The target was large ribosomal subunit protein uL29: MKTNKYVEELQAKSTTELNETLVAAKKELFNLRFQNATNQLDNTSRIKDVRKNIARIQTVISQKAKAAN

The starting binder was a nanobody (VHH): QVQLQESGGGLEQPGGSLRLSCATSGVSVGDIIIGWYRQAPGKQRELVATFGFGGRIGYADFVEGRFTISRDNAKNTVYLQMNGLRPEDTAVYYCHALEPDLETLEEVEYWGQGTQVTVSS

Predicted structure:
Amino acid sequence: MKTNKYVEELQAKSTTELNETLVAAKKELFNLRFQNATNQLDNTSRIKDVRKNIARIQTVISQKAKAAN
Amino acid sequence: QVQLQESGGGLEQPGGSLRLSCATSGVSVGDIIIGWYRQAPGKQRELVATFGFGGRIGYADFVEGRFTISRDNAKNTVYLQMNGLRPEDTAVYYCHALEPDLETLEEVEYWGQGTQVTVSS
């Protein structure tokens, strides 16, 4: 199974760091959705990438929670 | 509840300046995306400037460097400094806030009542 570099970096983070990363990613998603109108650029690709990263962060948080049992 | 109160509008000459204020209550301005829209007679409301998370600022192309948005967290207030005013800047200017729910990724929008800016020739 191939592990991309981003997921490897997430797995090295503490649960506290992962939660901070998740909040930052969610805030960036809102920045992108709201700011589409101001610069008249289509941010669709960046929005998709940020959504994927949110899902990856949530998965790693879940995995660490299970392993801590 | 979130409330937005605009002030600072008025009548100005071309080339003049105005500073709009949006006093915010019911939420910290650091926890929302906040900015300014304007609506001229017979036109659709259009975005002027935004102040987003992490200090991410955006301006509409028509601003052309003439306006500056800023945020004062201690006063819970957002400003729009408008310089080089032109007759086409004549509009009602509205403060707009977007309060996200970071759990659901949904949001609630809030609008002020507006402040009139008139630039005469």

The site was a mostly helical stretch of the target, where two phenylalanines, F30 and F34, lay among polar and charged residues such as K26, K27, E28, N31 and R33. All three nanobody loops, CDR1 to CDR3, contacted it. Residues are numbered sequentially along each chain, without an antibody numbering scheme. All structures and binding outcomes here came from computation, and none was measured. Each mutant was built on and compared with the best design so far, called the reference.

## Mutant 1: G58I, E107F

In CDR2, G58 only grazed target Q35, while E107 in CDR3 lay against target F30 and formed a salt bridge with R33. The modelled interface improved, and this mutant became the reference. I58 reached target Q35 and Q40, and F107 rested against F30 and R33. Added packing may have outweighed the lost charge pair.

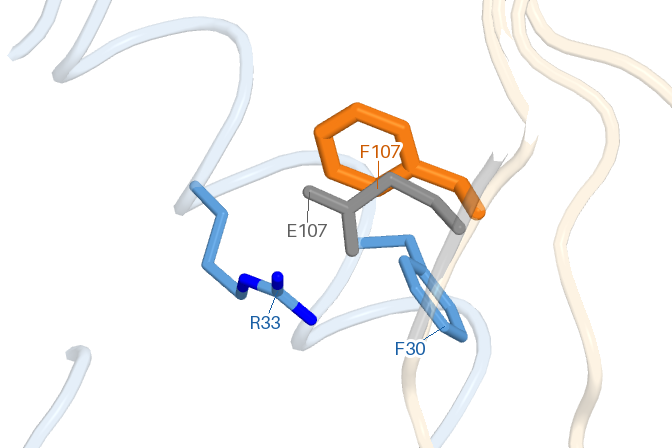
E107F beside target F30 and R33, with the old side chain gray, the new one orange and target residues blue. In every panel, a dashed line is a polar contact in that particular model; only those that persist from model to model count as bonds in the text.

## Mutant 2: F53T, F107E

F53 in CDR2 contacted target K27, F30 and N31, and F107 covered target F30 and R33. The mutant ranked far worse. It could not be placed with confidence, so blaming the loss of two aromatic rings around target F30 remained a guess.

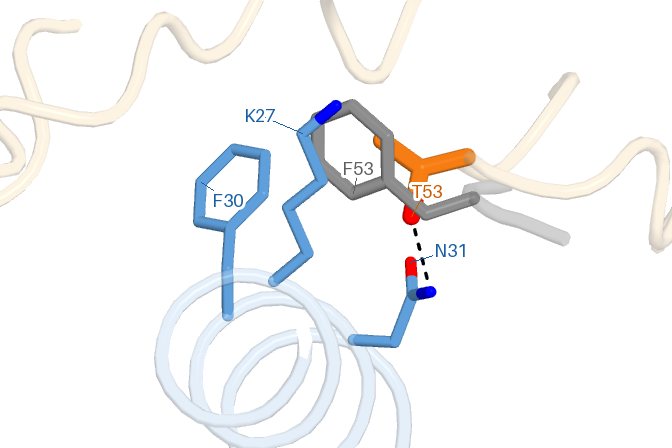
F53T with target K27, F30 and N31.

## Mutant 3: T50D, P100W

T50 in CDR2 sat against target F34, and P100 in CDR3 against target F30. The pair was predicted to impair binding severely. No reliable pose emerged, but either a charge beside a nonpolar ring or a bulky replacement for proline could have disrupted the fit.

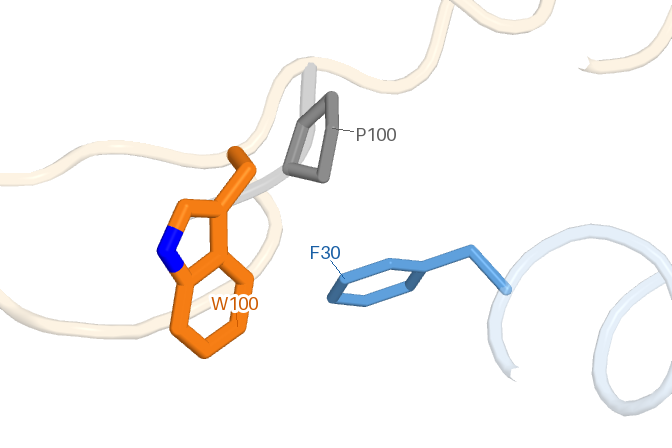
P100W near target F30, with the mutant laid onto the reference pose.

## Mutant 4: G52L, E106D

G52 in CDR2 hardly reached target N31, and E106 in CDR3 only brushed target F30. The modelled interaction got stronger, and both mutations were carried forward. L52 nestled against target N31, F34 and Q35, while D106 stayed peripheral, suggesting that leucine helped by filling space left empty by glycine.

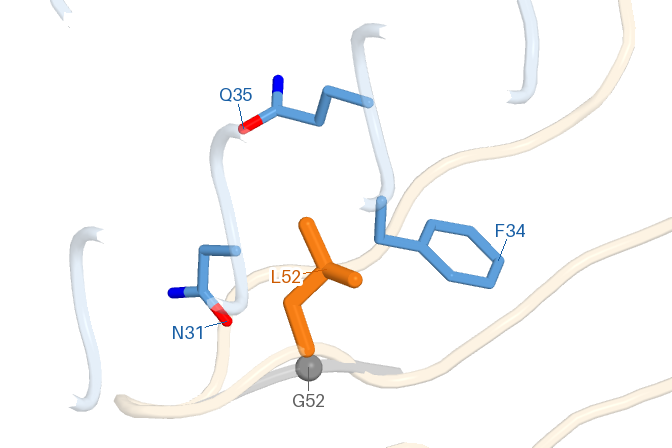
G52L with target N31, F34 and Q35.

## Mutant 5: L52G, I58N, F107E

L52 contacted target N31, F34 and Q35, I58 met target F34 and Q40, and F107 lay on target F30. The ranking hardly moved, so the reference stayed. Glycine gave up the leucine's packing, but N58 hydrogen-bonded to target Q35 and E107 regained its salt bridge with target R33, perhaps in compensation.

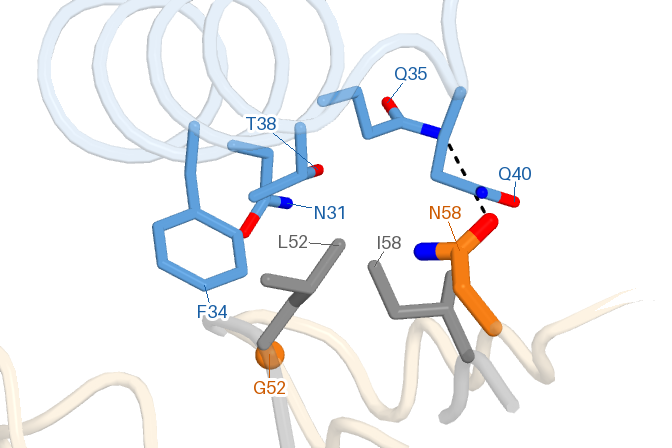
I58N and L52G with target N31, F34, Q35, T38 and Q40.

## Mutant 6: I58Q, D106T

I58 leaned on target F34 and Q40, whereas D106 scarcely met target F30. Predicted binding was essentially unchanged. Q58 kept the contact with target Q40 but not F34, and T106 remained marginal. Position 58 apparently did not require a hydrophobic side chain.

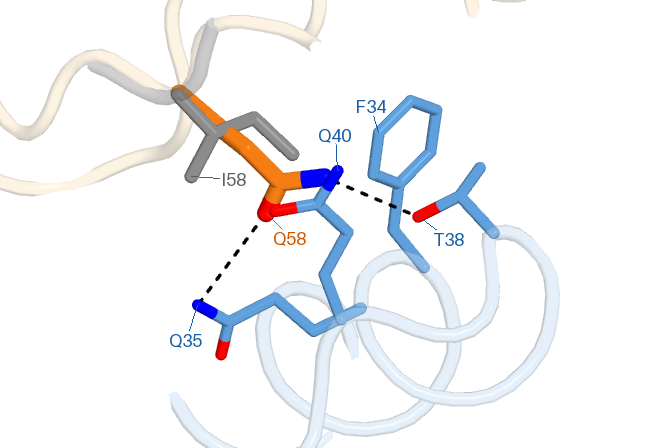
I58Q with target F34, Q35, T38 and Q40.

## Mutant 7: L52G, D106E, F107E

These reversions removed L52 from target N31, F34 and Q35, and F107 and the peripheral D106 from beside target F30. The mutant ranked about level with the reference. E107 again paired with target R33, and binder R56 and I58 picked up target N31 and Q35, respectively. Only G58I separated this sequence from the start, so that mutation probably supplied much of the gain so far.

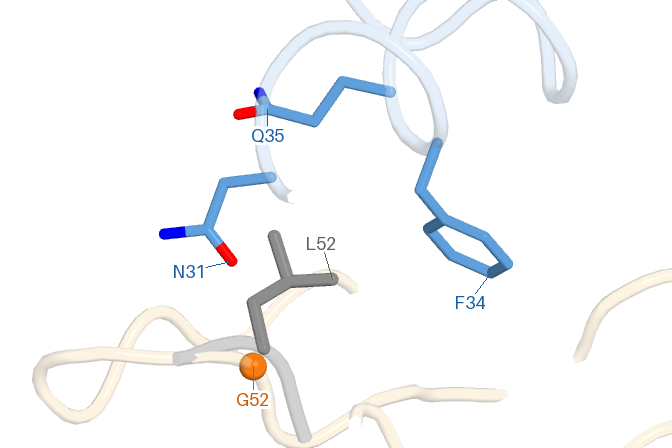
L52G with target N31, F34 and Q35.

## Mutant 8: F53L, L102I

F53 touched target K27, F30 and N31. L102 in CDR3 touched target K26, K27 and F30, with a backbone hydrogen bond to K26. The modelled interface held steady. L53 preserved the phenylalanine's contacts, suggesting that a ring was dispensable there, while I102 lost the hydrogen bond and target F30 at little apparent cost.

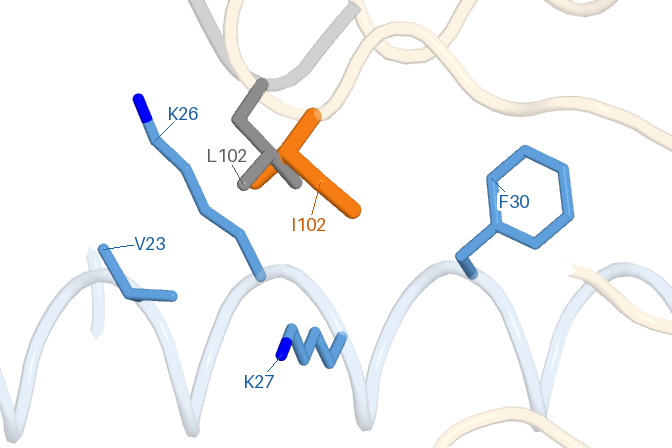
L102I with target V23, K26, K27 and F30.

## Mutant 9: T50K, R56Q, P100I

T50 and P100 rested on target F34 and F30, respectively, while R56 in CDR2 formed a salt bridge with target E28 and a hydrogen bond with Q35. The modelled interface deteriorated sharply. Q56 lost the salt bridge, I100 made no lasting contact, and K50 put a charged side chain against target F34. Any of these could have contributed.

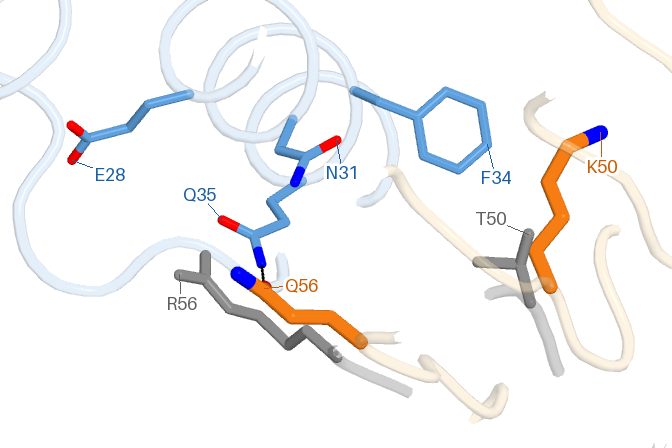
R56Q and T50K with target E28, N31, F34 and Q35.

## Mutant 10: T50G, I58V, D101G

T50 and I58 both met target F34, I58 also reached target Q40, and D101 in CDR3 skimmed target F30. This combination ranked far worse. Neither glycine held a contact, V58 was left with glancing ones, and binder L102 lost target K26 and F30. Smaller side chains probably uncovered F34, and the glycines may have loosened the loops.

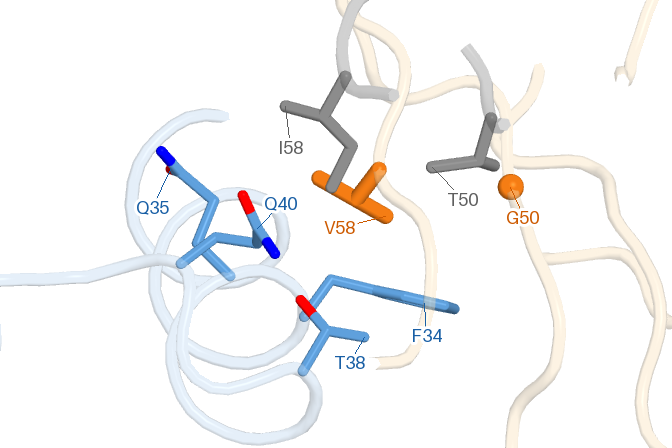
I58V and T50G with target F34, Q35, T38 and Q40.

## Mutant 11: I33L, D101N

Binder I33 in CDR1 spanned target F30 and F34, while D101 lay at the fringe of F30. The mutations made little difference to predicted binding. L33 retained only target F34, and N101 stayed at the fringe, so these conservative changes seemed tolerable.

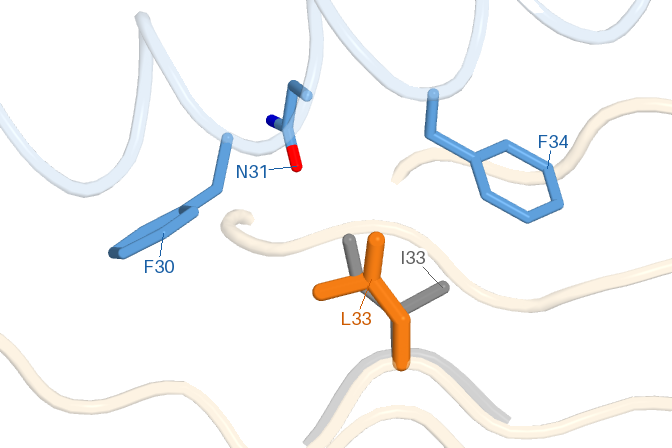
I33L with target F30, N31 and F34.

## Mutant 12: G30L, Y59L, L98V

Binder G30 in CDR1 had no stable contact, Y59 in CDR2 grazed target Q40, and L98 in CDR3 pressed against target F34. The trio was predicted to improve binding and entered the reference. V98 still met target F34, but neither new leucine engaged the target consistently. The contacts did not explain the gain.

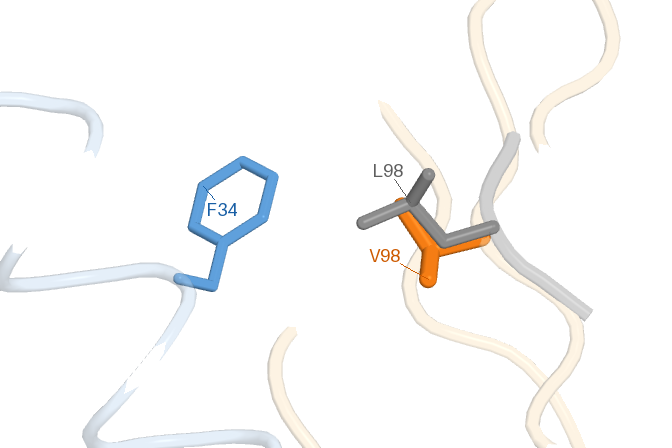
L98V with target F34.

## Mutant 13: L52H, F53L, P100V

L52 adjoined target N31, F34 and Q35, F53 met target K27, F30 and N31, and P100 sat on target F30. The modelled interaction became much weaker. The new residues kept most of those contacts, yet binder L47, T50 and I58 all lost target F34. Since F53L had been tolerated in mutant 8, the polar histidine or the loss of proline was the likelier cause.

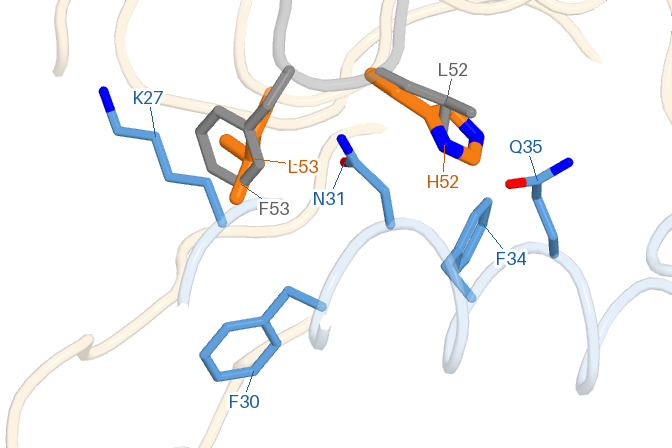
F53L and L52H with target K27, F30, N31, F34 and Q35.

## Mutant 14: L52M, R56V

L52 filled the space by target N31, F34 and Q35, while R56 paired with target E28 but lay near the like-charged target R46. The ranking stayed about the same. M52 kept the leucine's contacts, and V56 merely brushed target N31. Losing an attraction and a repulsion together may have evened out.

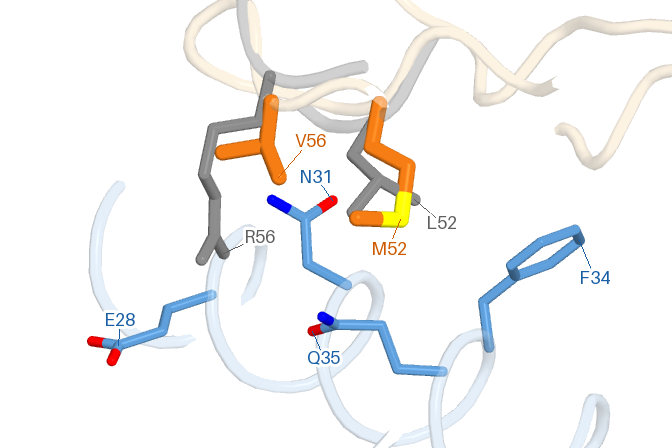
L52M and R56V with target E28, N31, F34 and Q35.

## Mutant 15: I33L, L52Y

Binder I33 touched both target phenylalanines, and L52 touched target N31, F34 and Q35. The mutant ranked worse. Y52 kept the same partners, but binder L47 and I58 lost target F34, and binder L33 and F53 lost target F30. With I33L tolerated earlier, crowding by the larger tyrosine was a plausible reason.

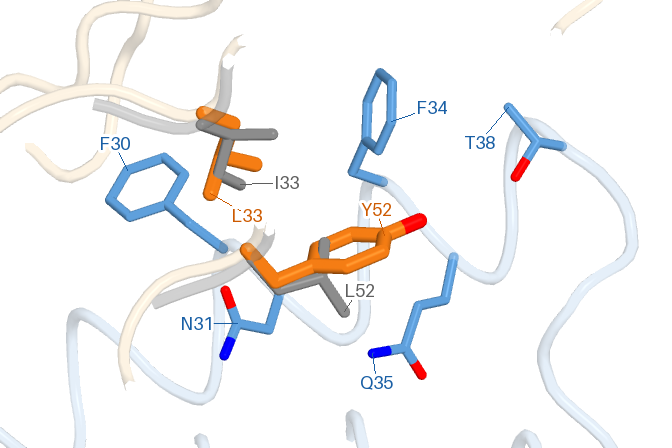
L52Y and I33L with target F30, N31, F34, Q35 and T38.

## Mutant 16: F53L, I58R, P100D

F53 lay across target K27, F30 and N31, I58 against target F34 and Q40, and P100 against target F30. A large deterioration of the modelled interface followed. R58 kept only target Q40, D100 brought a charge beside target F30, and binder L102 lost its hydrogen bond to target K26. Replacing the rigid proline may have reshaped CDR3, though its effect was not isolated.

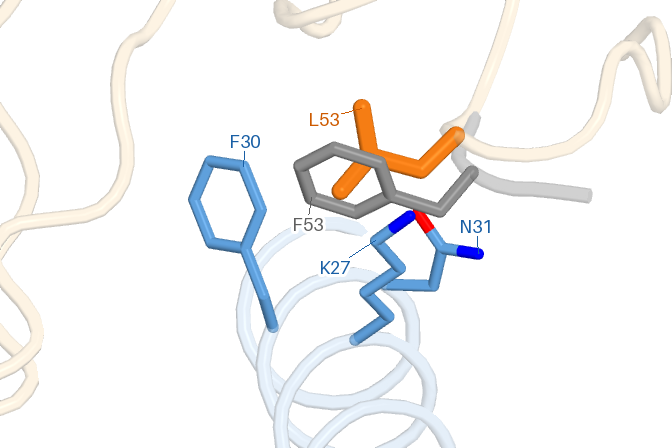
F53L with target K27, F30 and N31.

## Mutant 17: T50I, L102I, L105F

T50 contacted target F34. In CDR3, L102 and L105 both lay on target K26 and F30, with backbone hydrogen bonds to K26 and R33, respectively. The mutations were predicted to impair binding greatly. I102 shifted toward target V23, and F105 reached target L29 but lost the bond to R33. I50 still met target F34, while binder I33 and L47 no longer did, suggesting that added bulk had displaced neighboring side chains.

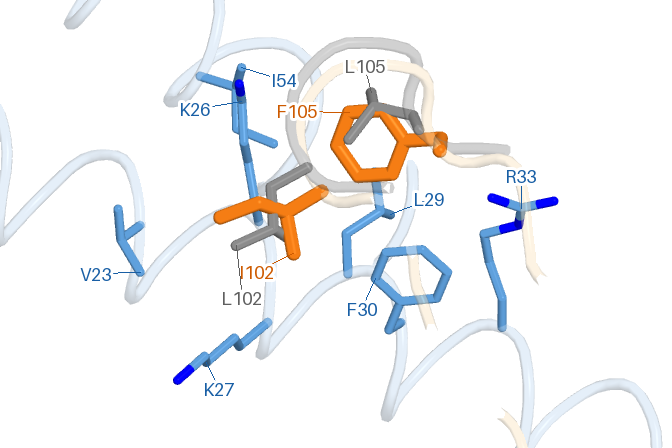
L105F and L102I with target V23, K26, K27, L29, F30 and R33.

## Mutant 18: L52Q, F53H, P100V

Between them, L52, F53 and P100 covered target K27, F30, N31, F34 and Q35. The modelled interaction got far weaker. Q52 and H53 added hydrogen bonds to target N31 but lost F34 and F30, respectively, while V100 stayed on target F30. The polar bonds apparently could not make up for the lost nonpolar packing or the missing proline.

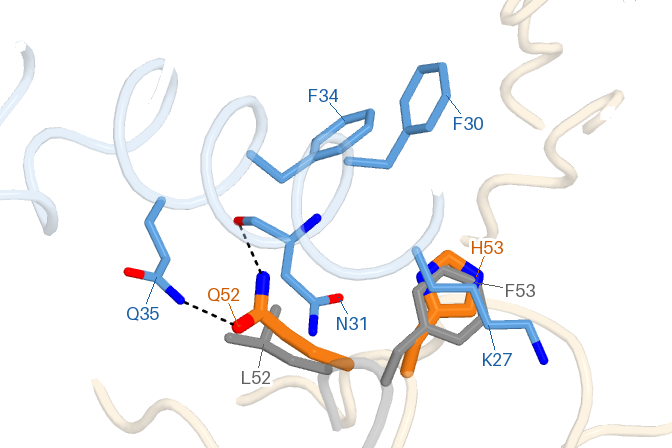
F53H and L52Q with target K27, F30, N31, F34 and Q35.

## The resulting design

Mutant 12 was the best overall, carrying G30L, G52L, G58I, Y59L, L98V, E106D and E107F. It ranked far better than the start, and its interface was predicted with moderate confidence.

Its sequence was: QVQLQESGGGLEQPGGSLRLSCATSGVSVLDIIIGWYRQAPGKQRELVATFLFGGRIILADFVEGRFTISRDNAKNTVYLQMNGLRPEDTAVYYCHAVEPDLETLDFVEYWGQGTQVTVSS

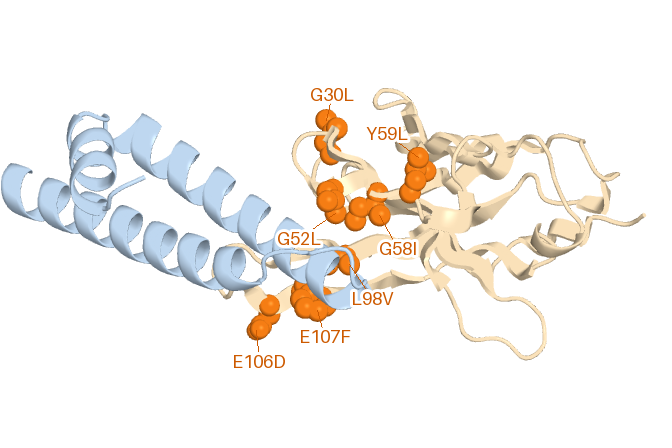
The final complex, with the target pale blue, the binder pale orange and side chains that differ from the start as orange spheres.

The predictions favored a snug, largely nonpolar cover over the target's two phenylalanines. Binder I33, F53, P100, L102, L105 and F107 surrounded target F30, while binder I33, L47, T50, L52, I58 and V98 surrounded target F34. Backbone hydrogen bonds tied binder F53, L102 and L105 to target N31, K26 and R33, respectively.

On the binder, leucine or methionine suited position 52, and phenylalanine or leucine suited 53. Position 58 seemed to benefit from a side chain reaching target Q35 or Q40, whether isoleucine, asparagine or glutamine. Position 106 was permissive, and the salt bridges from 56 and 107 appeared optional.

The predictions also favored keeping the small T50 and the rigid P100: every mutant that replaced either ranked far worse, although always alongside other mutations. With the same caveat, they argued against tyrosine, histidine or glutamine at 52, polar residues at 53, and extra bulk at 105.